Minibinder design against glutaredoxin

The first cysteine of the Cys-Pro-Tyr-Cys motif marked the site on the target, glutaredoxin, where an 88-residue minibinder was modelled. All structures and effects described here were computational predictions, untested by experiment.

Target sequence: MTTENVTIYSTLSCPYCVRAKQLLERKGVAYKEINLSNEAPEVRLELMQRTNHRTVPQIFIKDQFIGGFDQLYALEREGKLDQLLA

Starting binder: SDDFEEMFRFFPPKIQEIIRKVAKKHGVSEKVVGDVAAEISTDIGDAEATAKELKGKASPEVIADVAESVGDQVGDIAKAIAEAVAAS

That cysteine, target Cys14, lay against binder Thr42. The binder's first helix covered target Pro15, Tyr16, Val18 and Arg19, while the loop after its third helix ran alongside target Arg54. Each variant was made from the template, the best binder up to that point.

Variant 1. F11V+P12G+D43E changed three loop residues: Phe11 had rested on target Pro15, Pro12 on target Ser13, and Asp43 had formed a salt bridge with target Arg54. Computed binding went down sharply, and the template stayed. The variant could not be placed reliably. A smaller side chain beside a flexible glycine may have loosened the first loop, but no mutation was isolated.

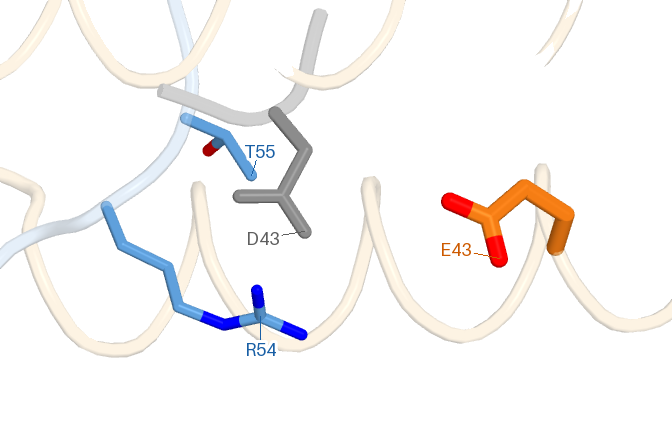
D43E overlaid on the template's pose near target Arg54 and Thr55, with the old side chain gray, the new one orange and target residues blue. Dashes in these pictures mark polar contacts in a single prediction; the description keeps to bonds found in a majority of the models.

Variant 2. D43W+G45E+Q73W replaced the same aspartate, loop residue Gly45, which grazed target Arg44, Met48 and Arg54, and Gln73 in helix 5, which had a backbone hydrogen bond with target Ser13. The set was predicted to be strongly deleterious and was dropped. No dependable pose emerged; losing the aspartate's charge and crowding the interface were both plausible causes.

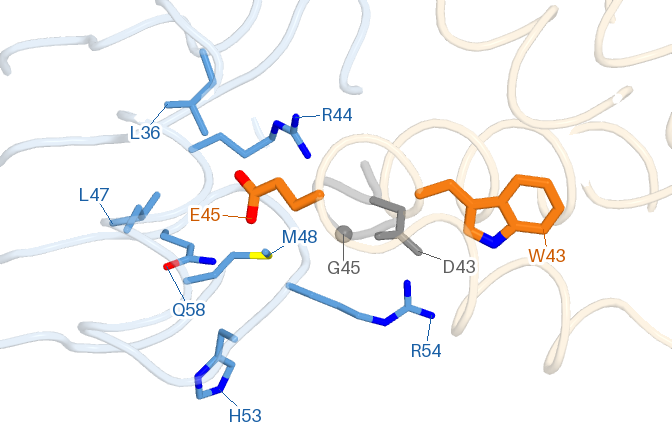
G45E and D43W overlaid on the template's pose, near target Arg44, Met48 and Arg54.

Variant 3. T42S removed a methyl group at the end of helix 3, where Thr42 touched target Cys14 and made a backbone-to-backbone hydrogen bond with target Val56. The modelled interaction got stronger, and this became the template. Ser42 kept the hydrogen bond but gave up the cysteine contact, suggesting that an unbranched side chain fitted more easily where the two backbones met.

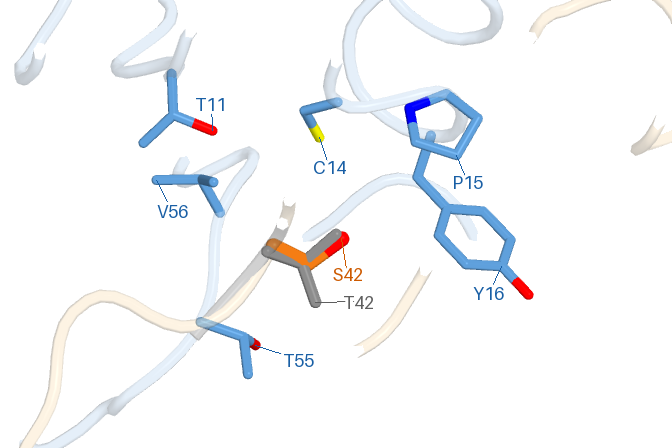
T42S beside target Cys14, Pro15, Thr55 and Val56.

Variant 4. Q73F put an aromatic ring in place of the glutamine that hydrogen-bonded with target Ser13. Computed binding went down, so Gln73 stayed. Phe73 only brushed target Leu12, Ser13 and Ser37, apparently gaining too little packing to repay the lost bond.

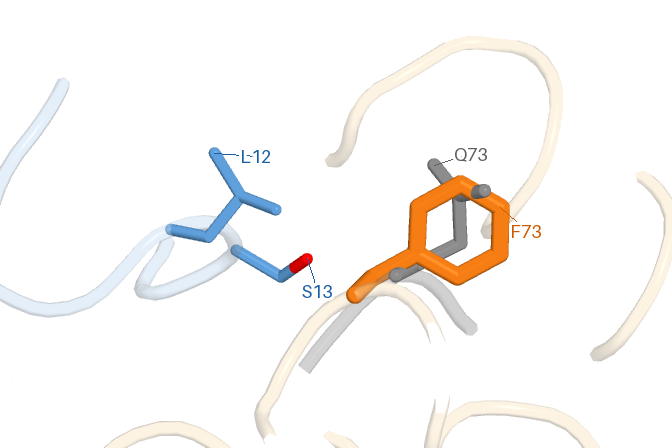
Q73F beside target Leu12 and Ser13.

Variant 5. E39G+S42A+I44T altered helix 3 and the following loop. Glu39 had skimmed target Arg54, and Ser42 had paired with target Val56. Ile44 had nestled among target Leu36, Arg44, Met48, Arg54 and Val56, with backbone hydrogen bonds to both arginines. The combination was predicted to be deleterious and was not kept. Its pose was uncertain, though threonine may have been too small and polar for the pocket, and glycine may have destabilized the helix.

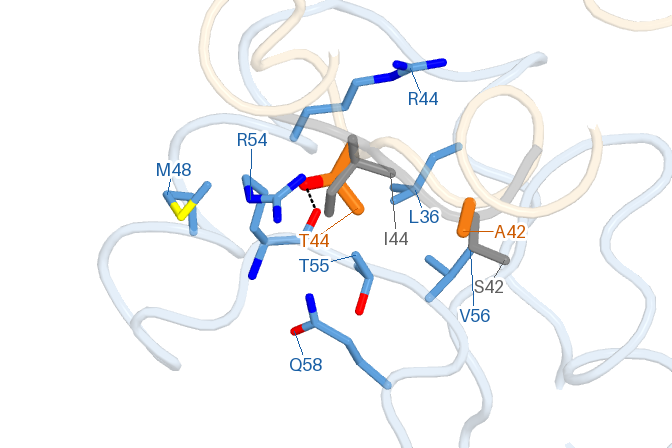
I44T and S42A among target Leu36, Arg44, Met48, Arg54 and Val56.

Variant 6. K55L exchanged a loop lysine that had no lasting contact with the target. The mutation was predicted to be neutral, leaving the template unchanged. Leucine did not engage the target either, which probably explained the indifference.

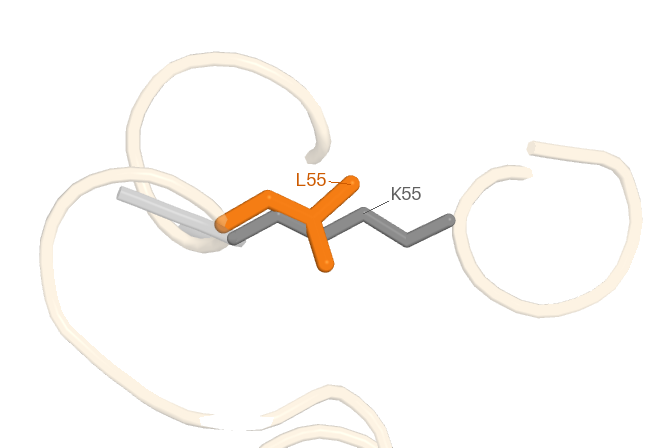
K55L, with no target residue near enough to be drawn.

Variant 7. D43E, this time alone, lengthened the side chain that paired with target Arg54. Computed binding stayed about level, and Asp43 was retained. Glu43 preserved the salt bridge and also leaned on the arginine, while binder Met7 lost contact with target Pro15. Either acid seemed acceptable, which pointed toward the other mutations in variant 1, although the template had since changed.

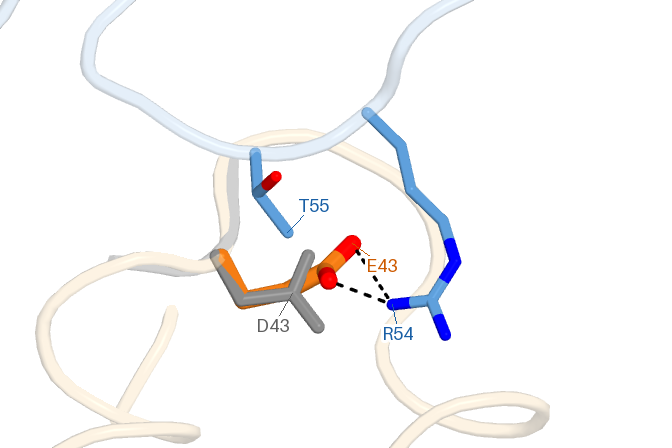
D43E beside target Arg54 and Thr55.

Variant 8. M7K+F10N+Q73E replaced the glutamine bonded to target Ser13 and two residues of helix 1. Met7 had covered target Pro15, Tyr16 and Arg19, and Phe10 target Pro15, Val18, Arg19 and Gln22. The modelled interaction got weaker, and the variant was set aside. On the target, Lys7 reached only Pro15, Asn10 only Pro15 and Val18, and Glu73 merely grazed Leu12 and Ser13. Polar residues probably covered the target helix poorly, though the missing hydrogen bond could also have contributed.

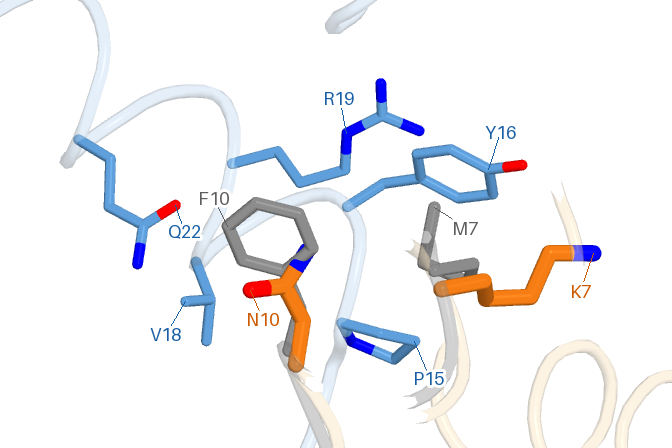
F10N and M7K facing target Pro15, Tyr16, Val18, Arg19 and Gln22.

Variant 9. F10Y+G34F+A38N added a hydroxyl to the ring lying on that target helix and changed two positions in binder helix 3. Gly34 had no regular target partner, and Ala38 lightly touched target Pro15 and Tyr16. Computed binding went up greatly, and all three mutations entered the template. Tyr10 kept the phenylalanine's contacts, Asn38 settled against target Tyr16, and Phe34 stayed out of the interface. The closer contact with Tyr16 was a plausible contributor, but the gain could not be assigned to one mutation.

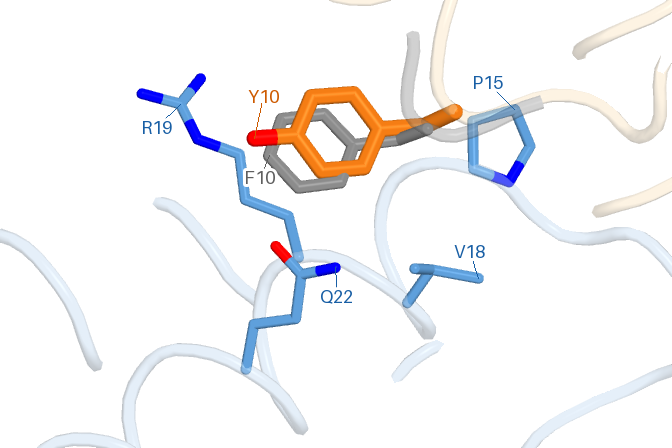
F10Y facing target Pro15, Val18, Arg19 and Gln22.

Variant 10. S1F+F11Q+I44W changed the unengaged first residue, the phenylalanine on target Pro15, and the isoleucine among target Leu36, Arg44, Met48 and Arg54. The modelled interaction got much weaker, and the template stood. No trustworthy placement was found. Tryptophan may have overfilled the pocket, and glutamine would have offered the proline less nonpolar surface.

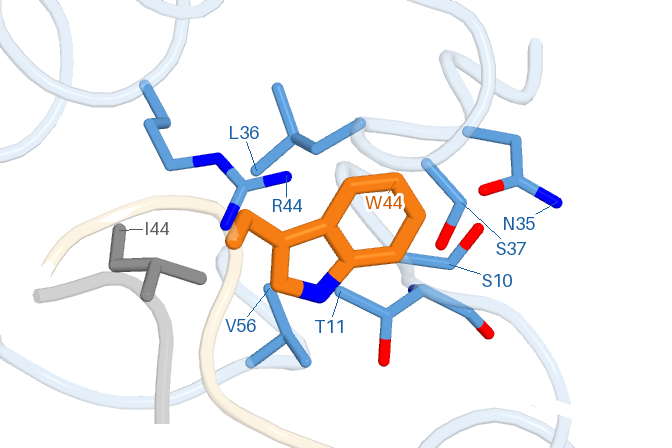
I44W overlaid on the template's pose, near target Thr11, Leu36, Arg44 and Val56.

Variant 11. P12T+S42T+A49Y replaced the proline on target Ser13, the serine paired with target Val56, and Ala49 in helix 4, which just reached target Arg54. It was predicted to be strongly deleterious and was discarded. Tyr49 lay against target Arg54 and hydrogen-bonded to it, and Thr42 pressed on target Cys14 and Val56. However, Thr12 lost touch with the target, and binder Asn38 left target Tyr16. Those losses, perhaps with crowding by Thr42, seemed to outweigh the added contacts.

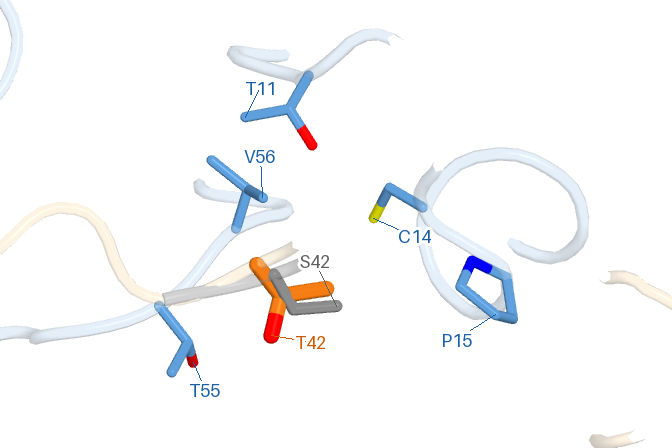
S42T beside target Cys14, Pro15, Thr55 and Val56.

Variant 12. A49S+A64K+G71S changed the alanine near target Arg54 and two helix 5 residues outside the interface. The set was predicted to be beneficial and was carried forward. Ser49 hydrogen-bonded to target Arg54, and binder Ser41 gained a hydrogen bond to the backbone of target Ser13. Lys64 and Ser71 remained unengaged, so the new bonds offered the simplest explanation, although effects through the binder's fold were possible.

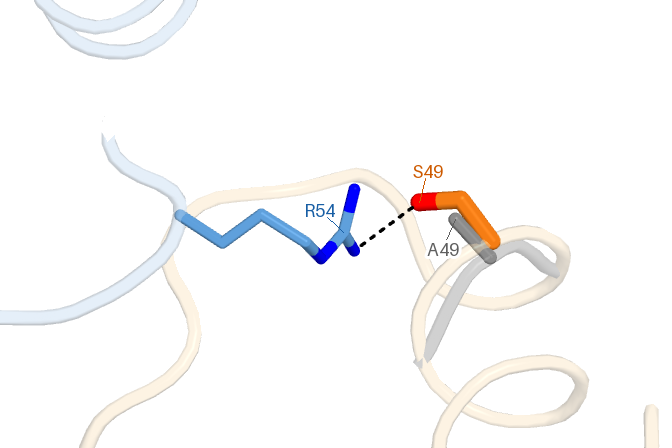
A49S beside target Arg54.

Variant 13. D3E+E39D+I44V made three conservative swaps. Asp3 had brushed target Tyr16, Glu39 had brushed target Thr55, and Ile44 had sat against target Arg44, Leu47, Met48 and Arg54. Computed binding went down, and none was kept. Glu3 hydrogen-bonded to target Tyr16, Asp39 disengaged, and Val44 traded target Leu47 and Met48 for Leu36 and Thr55. Packing against target Arg54 passed from binder Glu53 to Asp43. Valine's shorter reach into the pocket may have been the main cost.

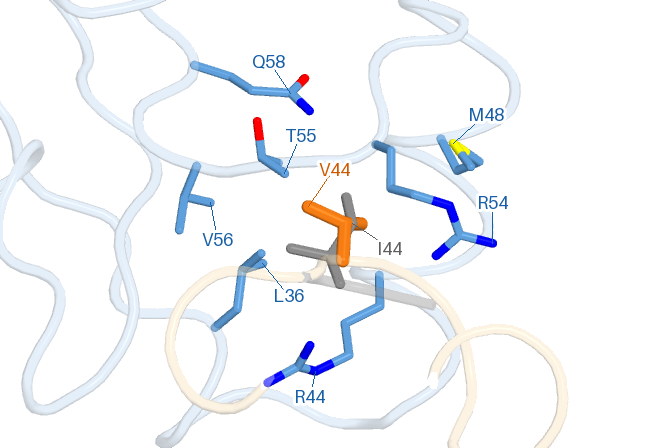
I44V among target Leu36, Arg44, Met48, Arg54 and Thr55.

Variant 14. D43A removed the carboxylate that formed a salt bridge with target Arg54. The modelled interaction became far weaker, so Asp43 stayed. The complex no longer had a reliable arrangement. Since glutamate had been tolerated here, the negative charge probably mattered more than the exact side-chain length.

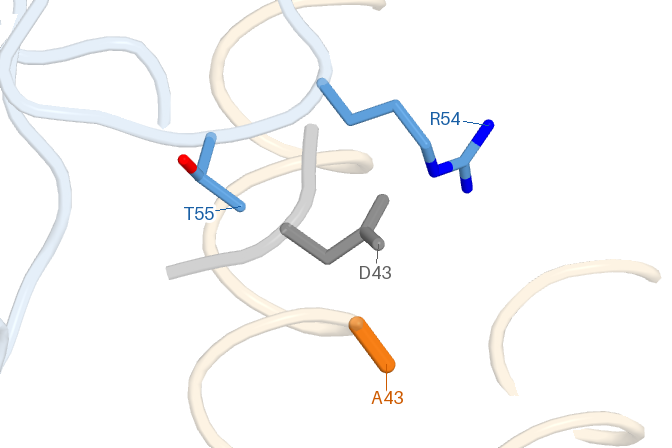
D43A overlaid on the template's pose, near target Arg54 and Thr55.

Variant 15. M7L+E39K+S42T altered the methionine on target Pro15, Tyr16 and Arg19, the glutamate near target Thr55, and the serine paired with target Val56. It was predicted to be deleterious and was not adopted. Leu7 missed target Arg19, Lys39 brought positive charge near target Arg54, and Thr42 again met target Cys14. Binder Asp3 gained contacts with target Tyr16 as Asn38 lost its own, and binder Asp43 leaned on target Arg54. Repulsion, reduced coverage and the restored methyl could each have contributed.

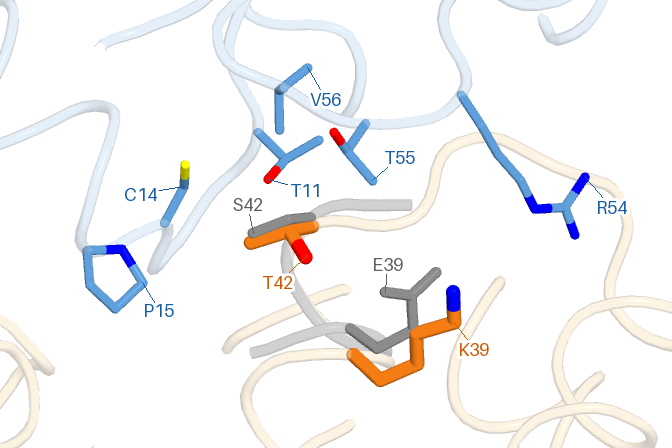
S42T and E39K near target Cys14, Arg54, Thr55 and Val56.

Variant 16. F11V+I44V+E53R replaced the phenylalanine on target Ser13 and Pro15, the pocket isoleucine, and Glu53 in helix 4, which lay against target Arg54 in a salt bridge. Computed binding went down steeply, and the template was retained. On the target, Val11 kept only Pro15, Val44 lost Arg44 and Leu47 while gaining Thr55 and Val56, and binder Arg53 sat against the like-charged Arg54. Binder Asn38 and Gln73 also lost their partners. Repulsion and smaller hydrophobic side chains probably outweighed the gains elsewhere, which included a salt bridge from binder Glu39 to target Arg54.

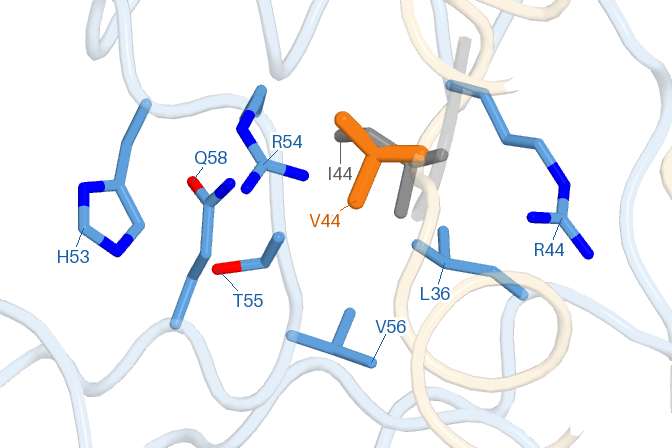
I44V among target Arg44, Arg54, Thr55 and Val56.

The best design was variant 12, carrying F10Y+G34F+A38N+T42S+A49S+A64K+G71S. Its predicted binding was far stronger than that of the starting binder, and its interface was modelled with confidence.

Final binder: SDDFEEMFRYFPPKIQEIIRKVAKKHGVSEKVVFDVANEISSDIGDAESTAKELKGKASPEVIKDVAESVSDQVGDIAKAIAEAVAAS

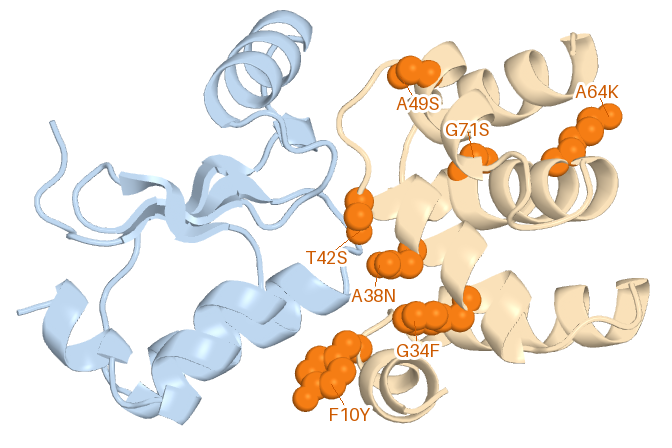
The final complex, with the target pale blue, the binder pale orange and side chains that differ from the start as orange spheres.

Overall, the predictions favored surrounding target Arg54 with acidic and polar groups. The clearest need was Asp or Glu at binder position 43, accompanied by Glu53 and Ser49. Binder Ile44 filled the neighbouring pocket and paired its backbone with target Arg54, while the small Ser42 did likewise with target Val56. Across target Pro15, Tyr16, Val18 and Arg19, the favored binder offered hydrophobic or aromatic residues at positions 7, 10 and 11, with Asn38 against the tyrosine and Glu6 paired with the arginine. Binder Pro12, Ser41 and Gln73 met target Ser13.

Single mutations argued against alanine at binder position 43, threonine at 42 and phenylalanine at 73. Less directly, combined mutations argued against replacing Ile44, Phe11 or Pro12, putting lysine at 7 or asparagine at 10, and placing positive charge near target Arg54.